The target is a head decoration protein from Oxalobacteraceae, and the starting design is a 64-residue minibinder with three helices.

Target sequence: MTDYTKAAARADASLRRKGGLVTLRRETQPDYDPGTGGPVPGTGGQADYIGTGVKLNYNQDDIDGTLIKQGDQQLLLSPLQRDGTKMPTPSTSDTVLIGAKAYTIADVINLEPTDVALLYTLQLRGV

Starting design: DEKKEYMKEMKKMLKNVKNPDVANYLKSLIKMLALYVKGGSEEDFEKLYDKAEKELDEILKKNQ

The two are predicted to dock like this:
């Protein structure tokens, strides 16, 4: 009874119904080939992980200019991709795409006590 | 042990969440996690799920 997948599935179901499409974009650097002094062909690349979430504005009273800056937005991101597989745990090096806009990730708060996430909460900043 | 420490860290995190509707939603999710750790009933889980659904609805209503 330490499997939290039921709670994650319930959170995902809610965000699917109430939110919209969110893409987490991750870049992986290619492996280095010391023989050529360049990248190993076929390694590295860009991966898109498509899920759902809800984007919220911060209240003006919450914007302090240091931790939360003007224009920052909060994203409640489903723990699962649309295909039902785990949404990879976001990092501040990832990019978030919502509609035609790209965002950097200023902070991440994960409800993920094991490899089973219940929710990701991201602080987004416009590019 | 690890779960108890994680739950304590999550409660600290809730104090830093400034949007009260988001805080309520996260609190309900954390309670569902605690229920799974303790081996709670399906009925209790369903009640928390229903509460969390309403809390997410409230978030959306206020941010529309």
């Amino acid at each position: 009874m330490t499997d939290y997948t039921k709670a994650a599935a319930r959170a995902d179901a809610s965000l699917r119904r109430k939110g919209g499409l969110v893409t987490l974009r991750r870049e992986t650097q290619p492996d280095y080939d010391p023989g050529t002094g360049g990248p190993v062909p076929g390694t590295g690349g860009q991966a898109d992980y498509i899920g759902t979430g809800v984007k919220l504005n911060y209240n003006q009273d919450d914007i302090d200019g240091t931790l939360i800056k003007q224009g920052d937005q909060q994203l409640l991101l489903s723990p699962l991709q649309r295909d039902g597989t785990k949404m990879p745990t976001p990092s501040t090096s990832d990019t978030v795409l919502i509609g035609a806009k790209a965002y950097t990730i200023a902070d991440v708060i994960n409800l993920e006590p094991t490899d089973v996430a219940l929710l990701y909460t991201l602080q987004l900043r416009g590019v | 042990d690890e779960k108890k420490e994680y739950m304590k860290e999550m409660k600290k995190m809730l104090k830093n969440v400034k949007n009260p509707d988001v805080a309520n939603y996260l609190k309900s999710l954390i309670k569902m996690l605690a229920l799974y750790v303790k081996g709670g009933s399906e009925e209790d889980f369903e009640k928390l799920y229903d509460k969390a659904e309403k809390e997410l609805d409230e978030i959306l209503k206020k941010n529309q």

Helices 1 and 2 of the binder cover a nonpolar target patch that includes L111, P113, L118 and L119. Helix 3 follows a target helix, forming salt bridges with its K6, R10 and K18, and ends against target V54 and L56. All structures and outcomes described here are predictions from a structural model, plausible but not verified by measurement.

## Variant 1: Y36E

Y36E, in helix 2, ranks higher than the starting design and becomes the incumbent. The tyrosine rests against target Y4, K6 and A7, whereas the glutamate contacts T5 and K6 and hydrogen-bonds to the backbone of K6 and A7. These two residues begin a target helix, so the carboxylate probably caps its exposed amide groups.

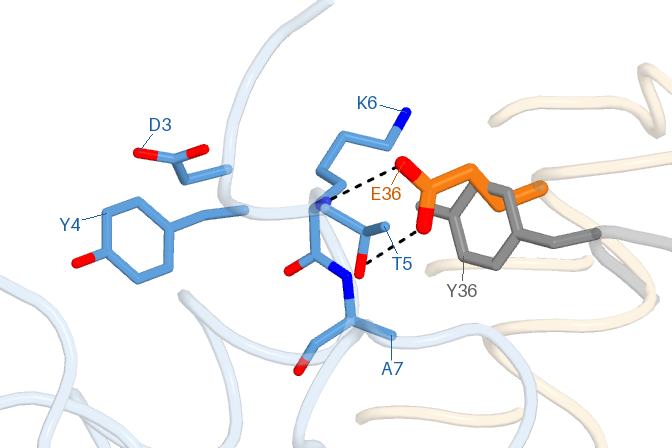
Y36E beside target Y4, T5, K6 and A7, with the old side chain gray, the new one orange and target residues blue. Here and below, any dashes link polar atoms that lie close in one sampled model; the discussion ignores those that don't recur across predictions.

## Variant 2: V17P

V17P, in the loop after helix 1, leaves predicted affinity essentially unchanged and is not kept. Valine only grazes target I109, and proline only grazes target D62. Binder E9 gains contact with target P113 while binder M10 loses target L111, shifts that may offset each other.

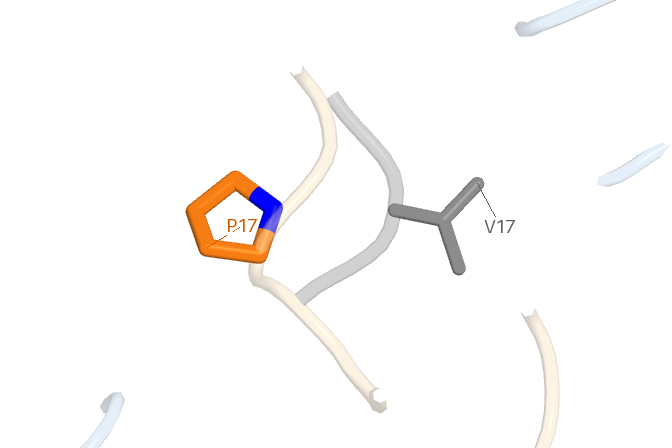
V17P, with the old binder laid onto the new pose and no target residue near enough to draw.

## Variant 3: L33V, E46F, L60T

Together, L33V, E46F and L60T are inferior by the score, and the incumbent stays. The shorter V33 exchanges target T5 and L118 for Y4, and F46 gives up the salt bridge to target R10 without a stable replacement. T60 still touches target K18 and V54. Either loss could contribute, but neither is isolated.

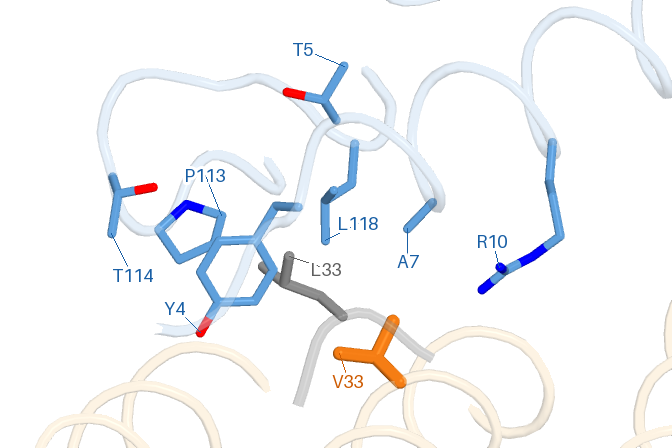
L33V among target Y4, T5, P113 and L118.

## Variant 4: F45W, Y49W, N63D

With F45W, Y49W and N63D in helix 3, predicted affinity falls sharply, and the set is dropped. W49 stays against target R10 but lacks the tyrosine's hydrogen bonds to S14 and R17. W45 trades target R10 for A7, while D63 preserves the asparagine's contacts. Lost hydrogen bonds and added bulk are both plausible causes.

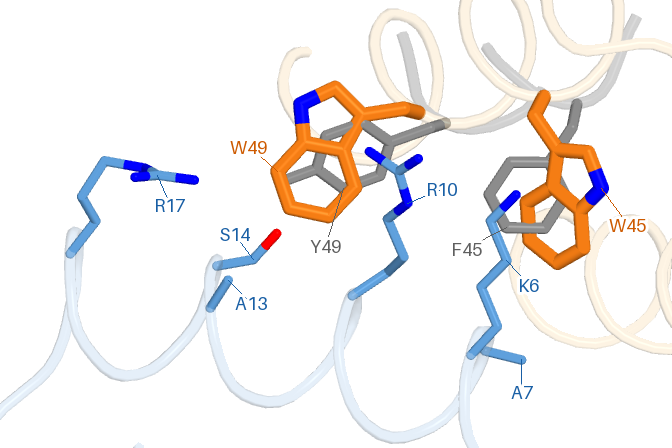
Y49W and F45W along target K6, A7, R10, S14 and R17.

## Variant 5: N19E, F45Y, E46A

The combination of N19E, F45Y and E46A ranks far lower and is discarded. Binder loop residue E19 bonds to the backbone of target N59 but sits near D62, a like charge. Y45 hydrogen-bonds to target R10 and leaves K6. A46 forfeits the salt bridge to target R10, although binder E36 forms one instead. Charge repulsion may share the blame with weaker packing, since binder Y25 and L29 both lose target L119.

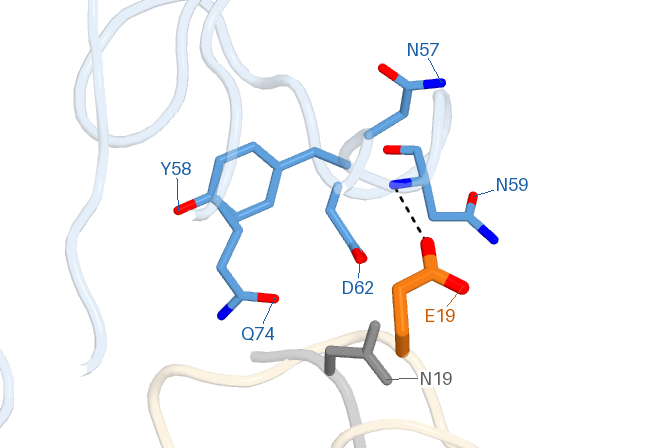
N19E near target N59, D62 and Q74.

## Variant 6: M7L, V37I, L60I

M7L, V37I and L60I are computed to be roughly neutral, so the incumbent stands. Binder positions 7 and 37 have no lasting target contact before or after. I60 meets target K18 and V54 as leucine does, consistent with a conservative exchange.

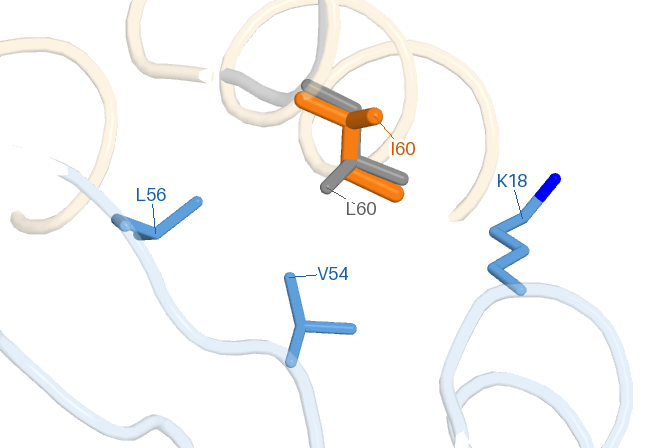
L60I beside target K18, V54 and L56.

## Variant 7: E53Q

E53Q, in helix 3, is computed to be unfavorable and is not adopted. Glutamine retains the hydrogen bond to target S14 but cannot form the glutamate's salt bridges with R17 and K18. Binder Y49 also loses its contacts with target R10 and S14. Because the two side chains are similar in size, the missing charge is the likely cause.

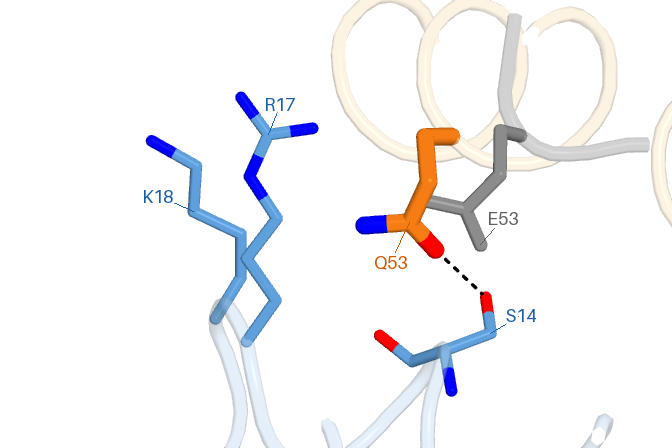
E53Q facing target S14, R17 and K18.

## Variant 8: Y6I

Y6I, in helix 1, ranks about level with the incumbent and is not carried forward. Both side chains lie against target P113 and T114, which suggests that this edge of the interface does not require an aromatic ring.

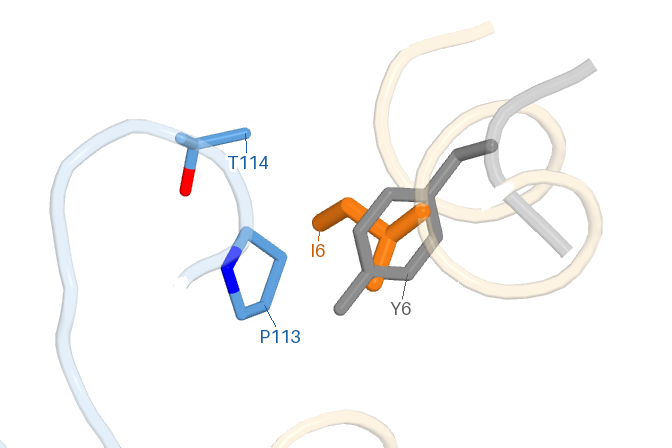
Y6I next to target P113 and T114.

## Variant 9: N63F

With N63F, predicted affinity rises, and the change joins Y36E in the incumbent. At the end of helix 3, asparagine touches target L56 and bonds to the backbone of N57. Phenylalanine covers both target L56 and N59, while its own backbone hydrogen-bonds to N57. The ring probably buries more surface without sacrificing the polar link.

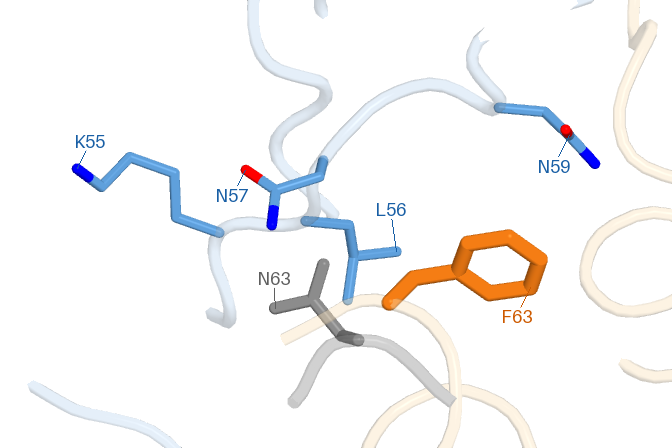
N63F beside target K55, L56, N57 and N59.

## Variant 10: D1S, Y6K, L33Y

The variant carrying D1S, Y6K and L33Y is superior by the score, and all three changes enter the incumbent. Y33 keeps the leucine's contacts with target P113 and L118 and also reaches T5. Binder position 6 moves from target T114 to P113, and position 1 stays off the interface. The longer reach of Y33 is a plausible reason, though its share cannot be separated.

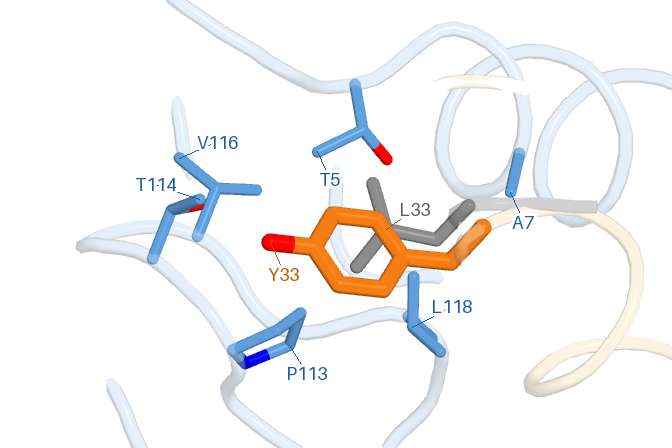
L33Y among target T5, P113 and L118.

## Variant 11: V22Y

V22Y, in helix 2, ranks far lower and is rejected. Valine only brushes target L56, Q74 and L76, and with tyrosine the binder cannot be placed reliably. The ring may be too large for this space, but there are no dependable contacts to confirm that.

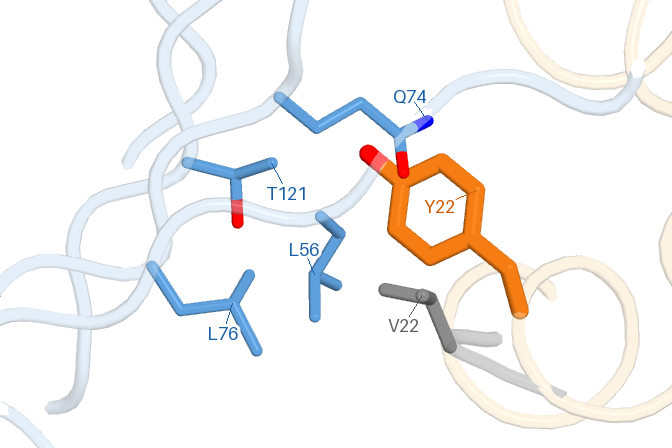
V22Y near target L56, Q74, L76 and T121.

## Variant 12: F63N

The reversion F63N is computed to be strongly unfavorable, so phenylalanine stays. Asparagine hydrogen-bonds to the backbone of target K55 and N57 and still touches L56, but the contact with N59 disappears. As in variant 9, the ring's coverage appears to be worth more than the amide's hydrogen bonds.

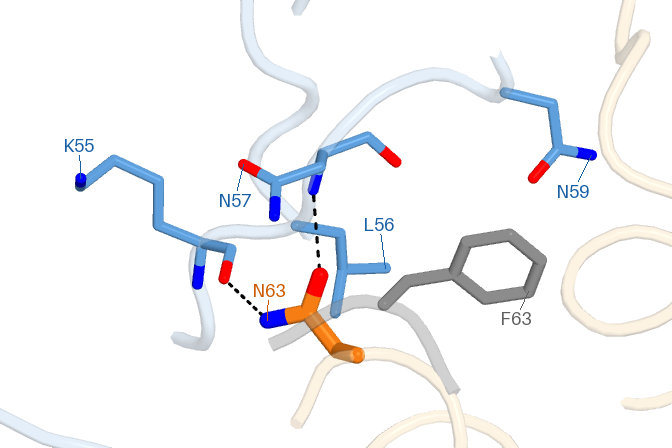
F63N beside target K55, L56, N57 and N59.

## Variant 13: L26W, L29W, Y49M

When L26W, L29W and Y49M are combined, predicted affinity falls steeply, and the incumbent is retained. The helix 2 tryptophans find new partners, W26 reaching target I109 and N110 and W29 spanning target Y4, A7, L111 and L118. However, both leave target L119, and the binder shifts position. M49 also lacks the hydrogen bonds to target S14 and R17. Crowding, the missing hydroxyl or both may be responsible.

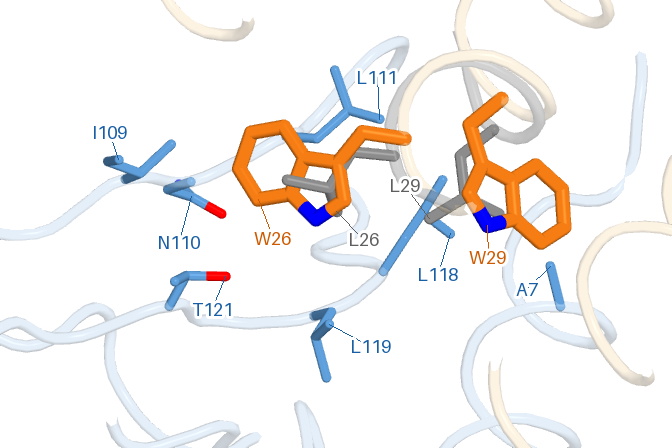
L29W and L26W near target A7, I109, L111, L118 and L119, with the old binder laid onto the new pose.

## Variant 14: L26N

L26N is about equal to the incumbent by the score and is not kept. Asparagine holds target L111 but loses L119, while binder L14 gains contact with target L111, perhaps compensating for the more polar side chain.

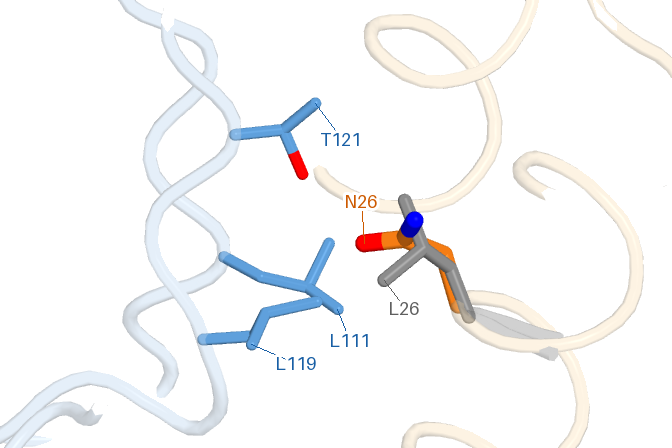
L26N beside target L111, L119 and T121.

## Variant 15: E36Q

E36Q is far inferior by the score, and glutamate remains. Glutamine loses the hydrogen bonds to the backbone of target K6 and A7 and merely skims T2 and Y4 as the binder moves. Neither tyrosine nor glutamine makes these bonds, supporting the inference that the start of the target helix favors a negative charge.

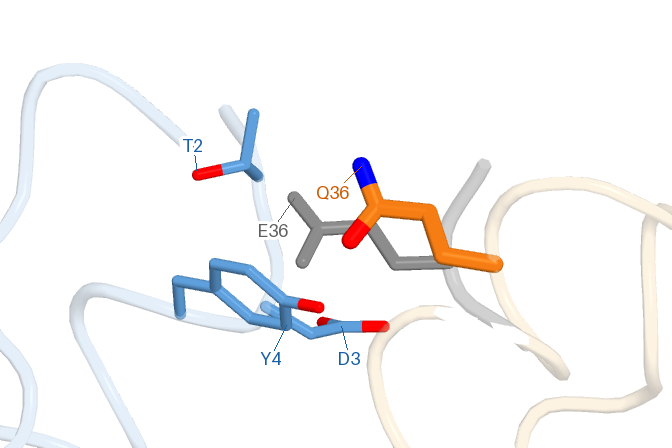
E36Q near target T2, D3 and Y4, with the old binder laid onto the new pose.

## Variant 16: F45Q

F45Q, in helix 3, ranks far lower and is discarded. Phenylalanine lies against target K6 and R10, whereas the glutamine variant has no trustworthy modelled placement. The ring may anchor the binder against the nonpolar stems of those long, charged side chains.

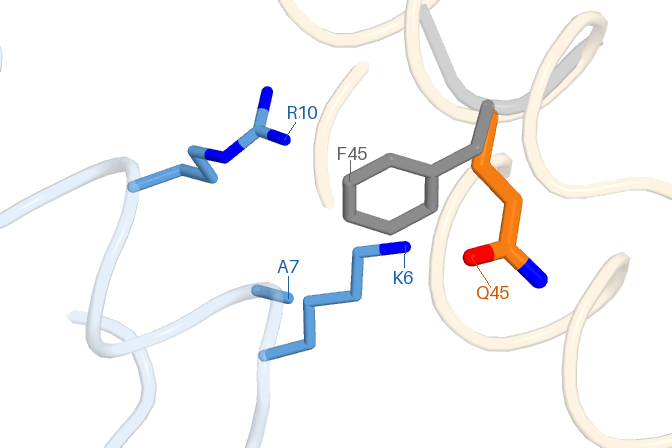
F45Q near target K6, A7 and R10, with the variant laid onto the earlier design's pose.

## The final design

The best design is variant 10, which carries D1S, Y6K, L33Y, Y36E and N63F. It ranks far higher than the start, and its interface is predicted with confidence.

Final sequence: SEKKEKMKEMKKMLKNVKNPDVANYLKSLIKMYALEVKGGSEEDFEKLYDKAEKELDEILKKFQ

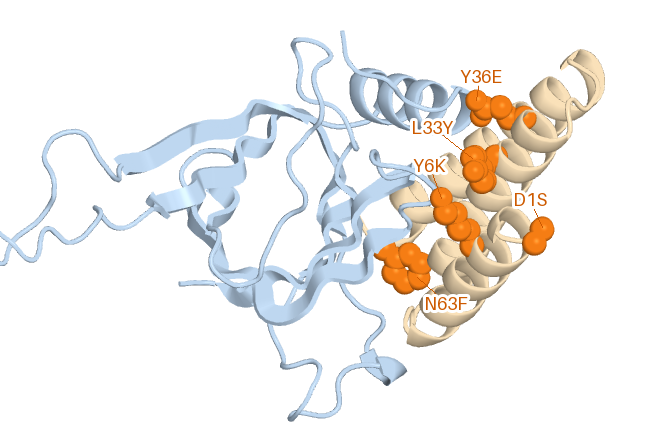
The whole final complex, with the target pale blue, the binder pale orange and side chains that differ from the start as orange spheres.

## What the target wants from a binder

Along the target helix, the predictions favor acidic binder residues: E36 at the backbone of target K6 and A7, and E53 against target R17 and K18. They also favor phenylalanine at binder position 45, against target K6 and R10, and at position 63, over target L56 and N59. Single changes support all four preferences.

Evidence from combined changes is less certain. It points to binder Y33 beside target T5, P113 and L118, binder E46 paired with target R10, and binder Y49 hydrogen-bonded to target S14 and R17. Binder M10, Y25, L26, L29 and I30 cover the nonpolar patch, although position 26 tolerates asparagine. Binder positions 6 and 17 also appear permissive.

The predictions argue against neutralizing binder E36 or E53, replacing F45 or F63 with a polar amide, and putting a large ring at position 22. More tentatively, they disfavor crowding the interface with tryptophans or placing an acidic side chain near target D62.